# Side-chain swaps in a minibinder against a Nostoc regulator

The target was a putative transcriptional regulator from Nostoc, or possibly one domain of it. Its binding site combined helices, strands and a long loop.

Target sequence: MESEFQCAKQVIALRKASGLNQRDFAKLVGIKQPQLARIESGKQVAKIETLAKLARSAGYDVEIRFVAPKGKRSHKVEPLRISAKELV

Starting 65-residue minibinder: DRLRILARIVPPGESGARVVSADLSLEELRAPIIASLREFVESYGLSEEDFERAAREIREKYFPQ

Co-folded model of the target and the binder:
């Protein structure tokens, strides 16, 4: 079974919205700048912990959803959301 | 052609989703993710083999060893 994760464009957009370069954004998020560079270039898949750090730094959530194999009848299952905000 | 796992960053405040705290430790986050996978597998009538393979992939690709 294979999974795909396509967050490079989202991460670039978050950093650009913050107005920070890669070095300062990585420091804000709490990851290494070379790791951020590999994620933004698509050379590395961000781990769940890294995605959560990135999203939290921008006030965003992480959504995890599953996609059924082609040809299966779909019965919508709500996605899981990781949020700093929702569990006060 | 296979069960796929997608993760993305989304704006805050969306409704209709199962929500867990970002303050949970990595170990605490694993359980609700796996529970969501089991619900999905059961809802689509997928096999236990599909569940076990996807659960292993989640652990290996998205969580540190």

The binder's first strand paired with target residues D61 to V67, and its second with P79 to S83. Its helices rested against nonpolar target residues, including I48, F66 and L80.

Every verdict on binding here is a prediction from a modeled interface, with structures and outcomes alike computed rather than measured. Each trial was compared with the parent sequence, the best design up to that point.

## Trial 1: E14S and R53H

Binder loop residue E14 grazed target R81, while R53, in the second helix, had no lasting target contact. The swaps were predicted to be tolerated, without advantage, and were not kept. S14 hydrogen-bonded to R81, apparently adding little.

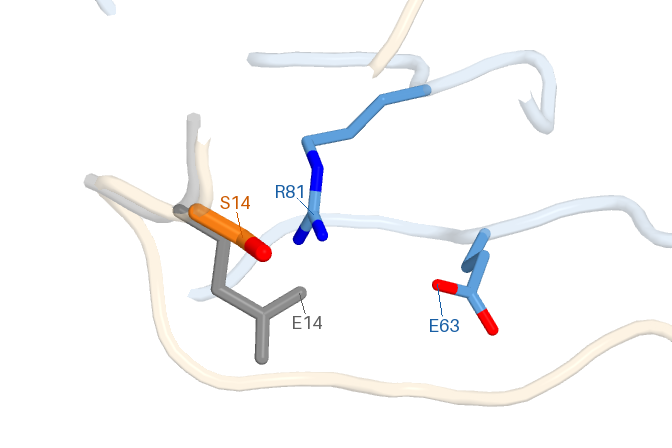
E14S is shown with the old side chain in gray, the new in orange, and target E63 and R81 in blue. Dashes in these pictures mark polar contacts in a single prediction; the text goes by what most predictions agree on, which may be fewer bonds.

## Trial 2: D1F and F40Y

The binder's terminal D1 brushed target P69 and K70, and F40, in the first helix, lay against target F66, V67, A68 and V77. The variant scored about level with the parent sequence and was set aside. F1 rested on target P69, and Y40 on target R65, F66 and V77, suggesting that either aromatic ring could cover this patch.

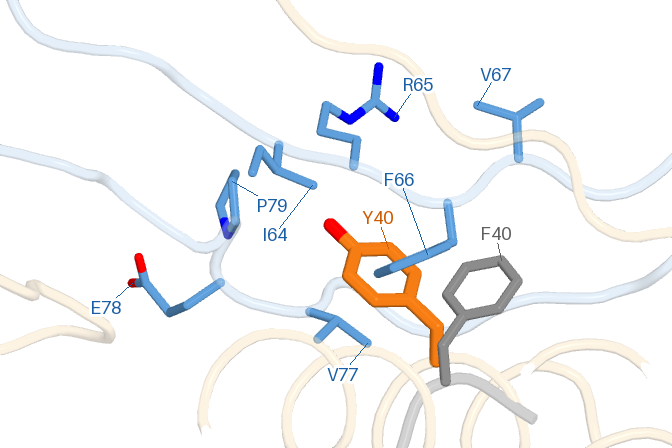
F40Y is shown beside target R65, F66, V67 and V77.

## Trial 3: P12K and L29V

Binder loop residue P12 touched target G59 and Y60, and first-helix L29 touched target I82. Predicted binding hardly changed, so the parent sequence stayed. Both positions kept their partners, and K12 added a salt bridge to target D61. Loss of the bridge between binder D23 and target R56 may have offset it.

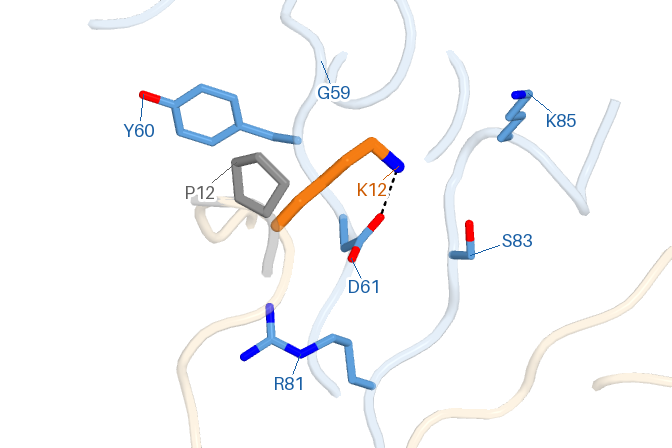
P12K is shown with target G59, Y60 and D61.

## Trial 4: I9Q and S21N

In the binder's first strand, I9 nestled among target L14, L51, A55 and Y60; in the second, S21 touched target L87. The variant was predicted to bind far worse and was dropped. It could not be placed reliably on the target. Burying a polar amide in a nonpolar pocket was the likelier cause, though neither swap was tested alone.

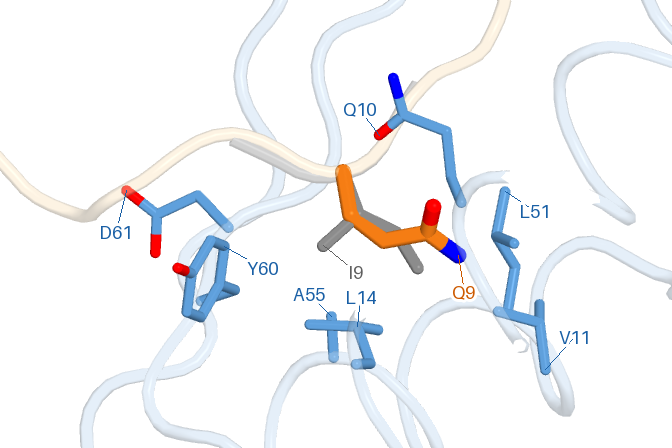
I9Q is shown among target L14, L51, A55 and Y60.

## Trial 5: Y44I and Y62M

First-helix Y44 lay along the target's long loop, hydrogen-bonding to S74 and H75, while second-helix Y62 met target I48. The pair scored about the same as the parent sequence and was not retained. I44 kept only target A68, but M62 added target F5 and the first strand gained contacts with target E4, possibly in compensation.

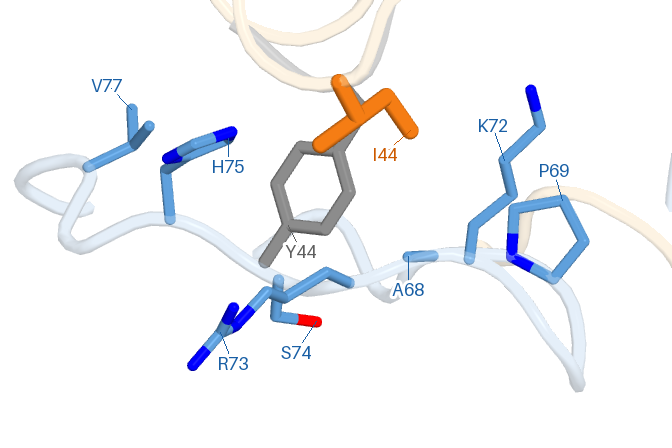
Y44I is shown near target A68, S74, H75 and V77.

## Trial 6: S43A

S43, in the binder's first helix, only skimmed target H75 and V77. Alanine was predicted to be tolerated, leaving the parent sequence in place. It made the same faint contacts, so the hydroxyl probably contributed little.

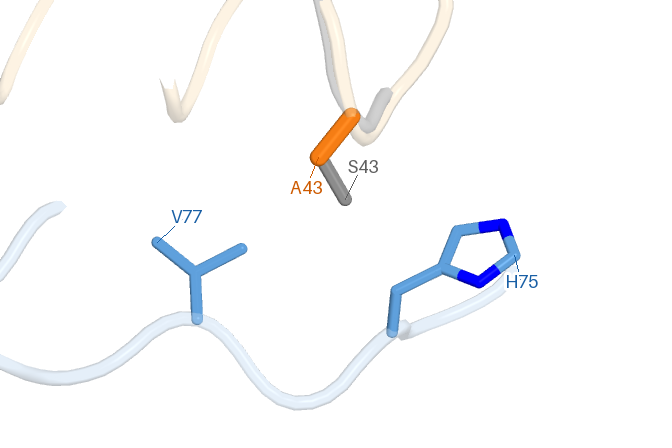
S43A is shown beside target H75 and V77.

## Trial 7: R2Q and R8K

Near the binder's terminus, R2 lightly touched target V67 to P69. First-strand R8 formed a salt bridge with target E63 but sat near the like-charged target R65. Predicted binding was essentially unchanged, and neither swap was adopted. K8 preserved the bridge, as expected for another positive side chain.

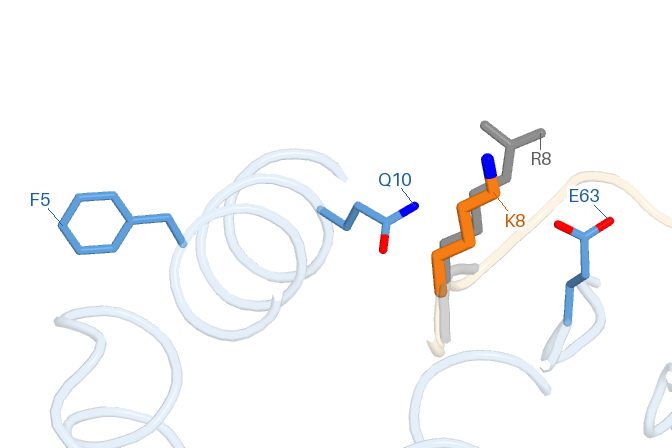
R8K is shown with target F5, Q10 and E63.

## Trial 8: I5V

I5, in the binder's first strand, leaned on target F66. The variant was predicted to bind better and became the parent sequence. V5 still touched F66, while binder Y62 shifted its packing from target I48 to L51. Valine keeps a strand-favoring branched shape with less bulk, which may have eased the fit, but the contacts did not clearly explain the gain.

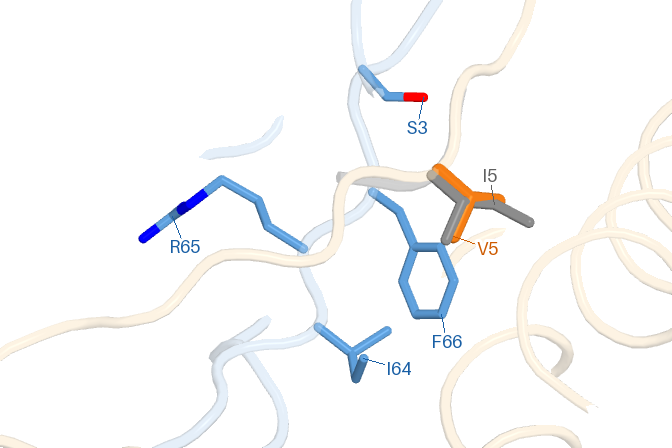
I5V is shown near target I64, R65 and F66.

## Trial 9: R4N and Y44W

First-strand R4 made a salt bridge to target E2 and a backbone hydrogen bond to target V67, while binder Y44 touched target R73, S74 and V77. This variant scored below the parent sequence and was discarded. N4 kept the backbone bond but lost the bridge, and W44 lay along target K72 to H75. Either the missing charge or the bulkier ring could have been responsible.

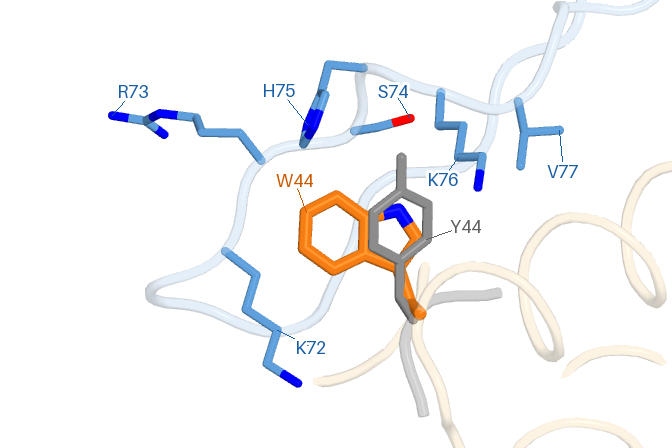
Y44W is shown along target K72 to V77.

## Trial 10: R8L and S15G

Binder R8 held target E63 through both backbone and salt bridge, whereas loop residue S15 had no regular partner. Together the swaps were predicted to be advantageous, and both were carried forward. L8 kept the backbone bond and packed against target Q6, Q10 and R65. Covering the carbon-rich parts of those side chains may have outweighed the lost bridge, although G15, still out of contact, might have relaxed its loop.

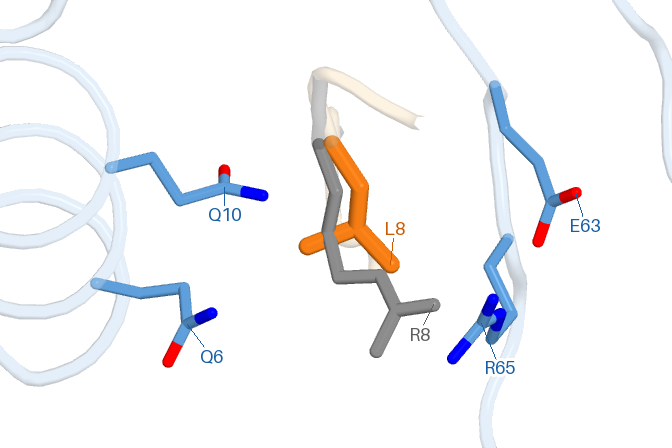
R8L is shown among target Q6, Q10, E63 and R65.

## Trial 11: L37F and F40R

First-helix L37 and F40 both pressed on target F66, with F40 also reaching target V67, A68 and V77. The combination was predicted to be severely damaging and was rejected. No dependable bound arrangement emerged. Crowding by F37, a charge in a nonpolar cluster from R40, or both could have disrupted the packing.

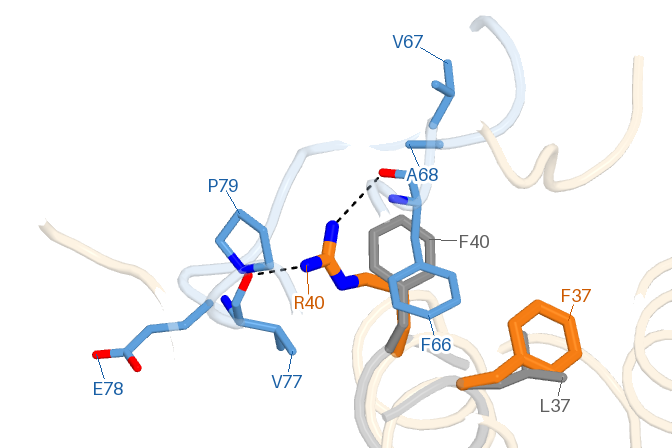
F40R and L37F are shown with target F66, V67, A68 and V77.

## Trial 12: A17V

A17, in the loop before the binder's second strand, rested against target R81. The valine variant was predicted to bind worse, so alanine stayed. V17 added packing on target P79 and a backbone hydrogen bond to target E78. These extra contacts did not explain the decline; a branched residue may have strained the loop.

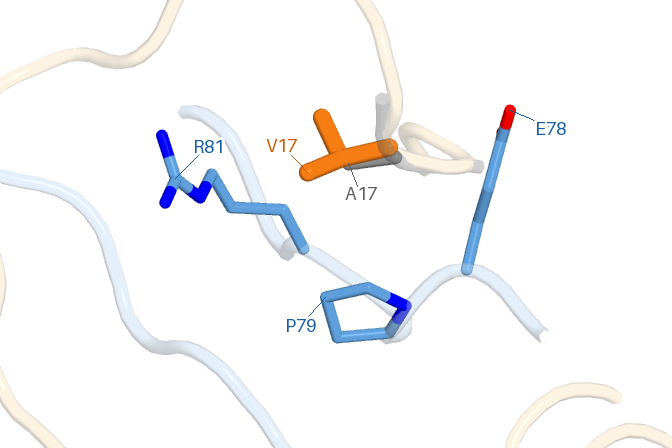
A17V is shown beside target E78, P79 and R81.

## Trial 13: P11D

Just beyond the binder's first strand, P11 lay on target Y60. The swap scored far below the parent sequence and was abandoned. The binder's position became uncertain, plausibly because aspartate removed proline's rigidity and set a charge against an aromatic ring.

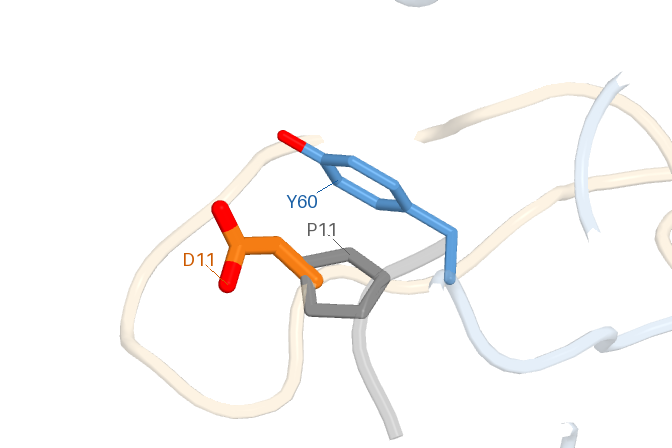
P11D is shown next to target Y60.

## Trial 14: L8M and R18F

Binder L8 touched target Q6, Q10 and R65. Second-strand R18 made backbone bonds to target P79 and R81 and lay against target L80. The variant was predicted to bind much worse and was not kept. M8 retained only its backbone bond, F18 made only glancing contacts, and binder V20 lost its hold on L80 and R81. The second strand appeared to have loosened, though the swaps' effects could not be separated.

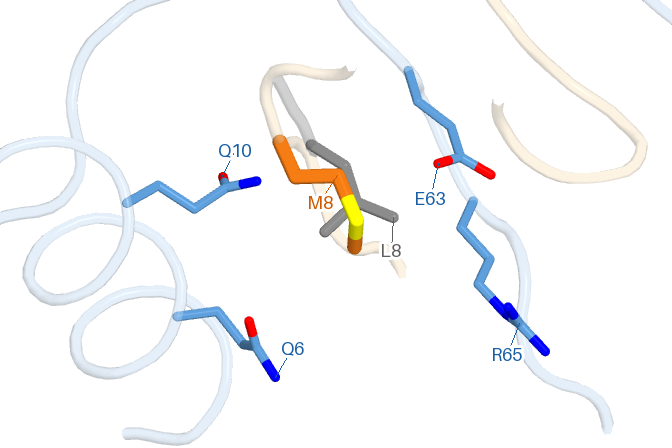
L8M is shown with target Q6, Q10, E63 and R65.

## Trial 15: S21Q

Second-strand S21 now only brushed target I82, S83 and L87. Glutamine was predicted to be damaging, and serine remained. Q21 merely grazed target E86, suggesting that the longer side chain found no useful seat.

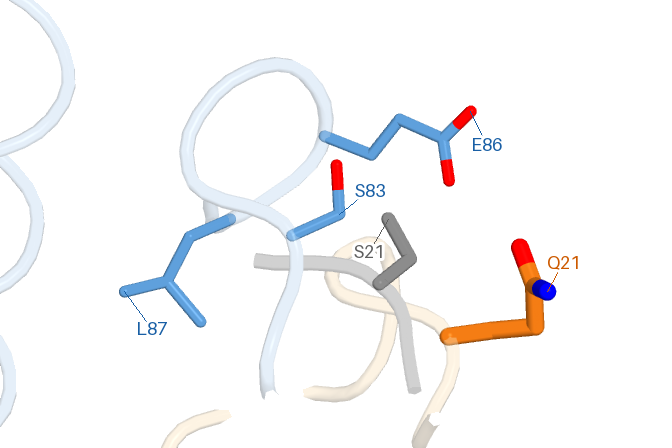
S21Q is shown near target S83, E86 and L87.

## Trial 16: A7P and S43A

First-strand A7 had faint contacts with target Q10, L51, E63 and I64, as binder S43 did with target R73, H75 and V77. The pair scored above the parent sequence and replaced it. P7 packed against target L51, and binder L26 and Y62 gained packing on target I48. Because S43A alone had been neutral in an earlier background, proline probably supplied the benefit, perhaps by filling space beside L51.

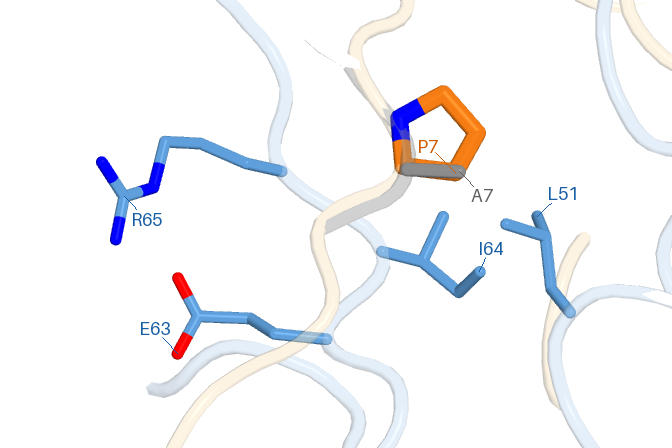
A7P is shown with target L51, E63, I64 and R65.

## Trial 17: R18E

Binder R18 paired its backbone with target P79 and R81 and touched target L80. With its charge reversed, the design was predicted to bind worse, so arginine was kept. E18 preserved those contacts, but binder D23 lost its bridge to target R56, and binder P32 left target L80. Repulsion from target E63 or E78 was possible, though the local contacts offered no explanation.

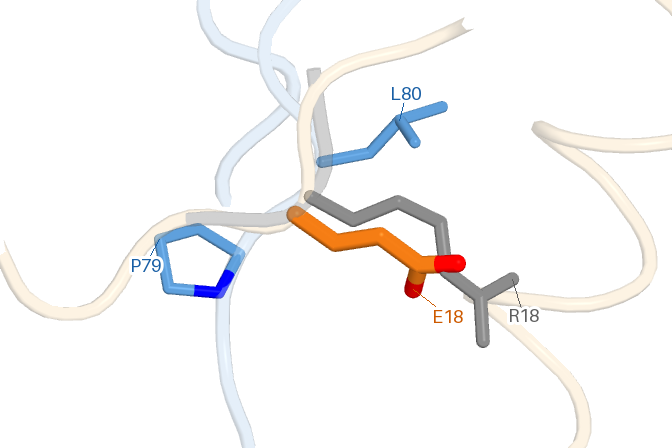
R18E is shown beside target P79 and L80.

## The design with I5V, A7P, R8L, S15G and S43A

The best design overall came from trial 16. It carried these five swaps, had a confidently modeled interface, and was predicted to bind far better than the starting design.

Final sequence: DRLRVLPLIVPPGEGGARVVSADLSLEELRAPIIASLREFVEAYGLSEEDFERAAREIREKYFPQ

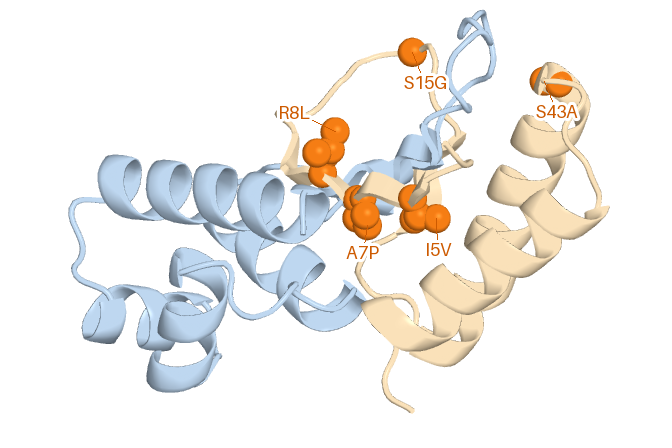
The final complex is shown with the target in pale blue, the binder in pale orange, and side chains that differ from the start as orange spheres.

For this target, the predictions favored two binder strands paired with the target backbone, through positions 4, 6, 8 and 10 and positions 18 and 20. The first strand fared best with nonpolar side chains: valine at 5 against target F66, proline at 7 against target L51, leucine at 8 against target R65, and isoleucine at 9 in the pocket around target L14 and Y60. Beyond it, the favored binder residues were proline at 11, alanine at 17, arginine at 18 and serine at 21. The helices completed the modeled interface, with binder L37 and an aromatic residue at 40 covering target F66, and binder L26, Y62 and F63 covering target I48.

The predictions disfavored acidic residues at binder positions 11 and 18, valine at 17 and glutamine at 21. Paired swaps also cautioned, less directly, against polarity at 9, an aromatic ring at 18, and added bulk or charge at 37 and 40. Extra contacts alone did not ensure better predicted binding; the favored designs kept their strand pairing while refining the nonpolar packing around it.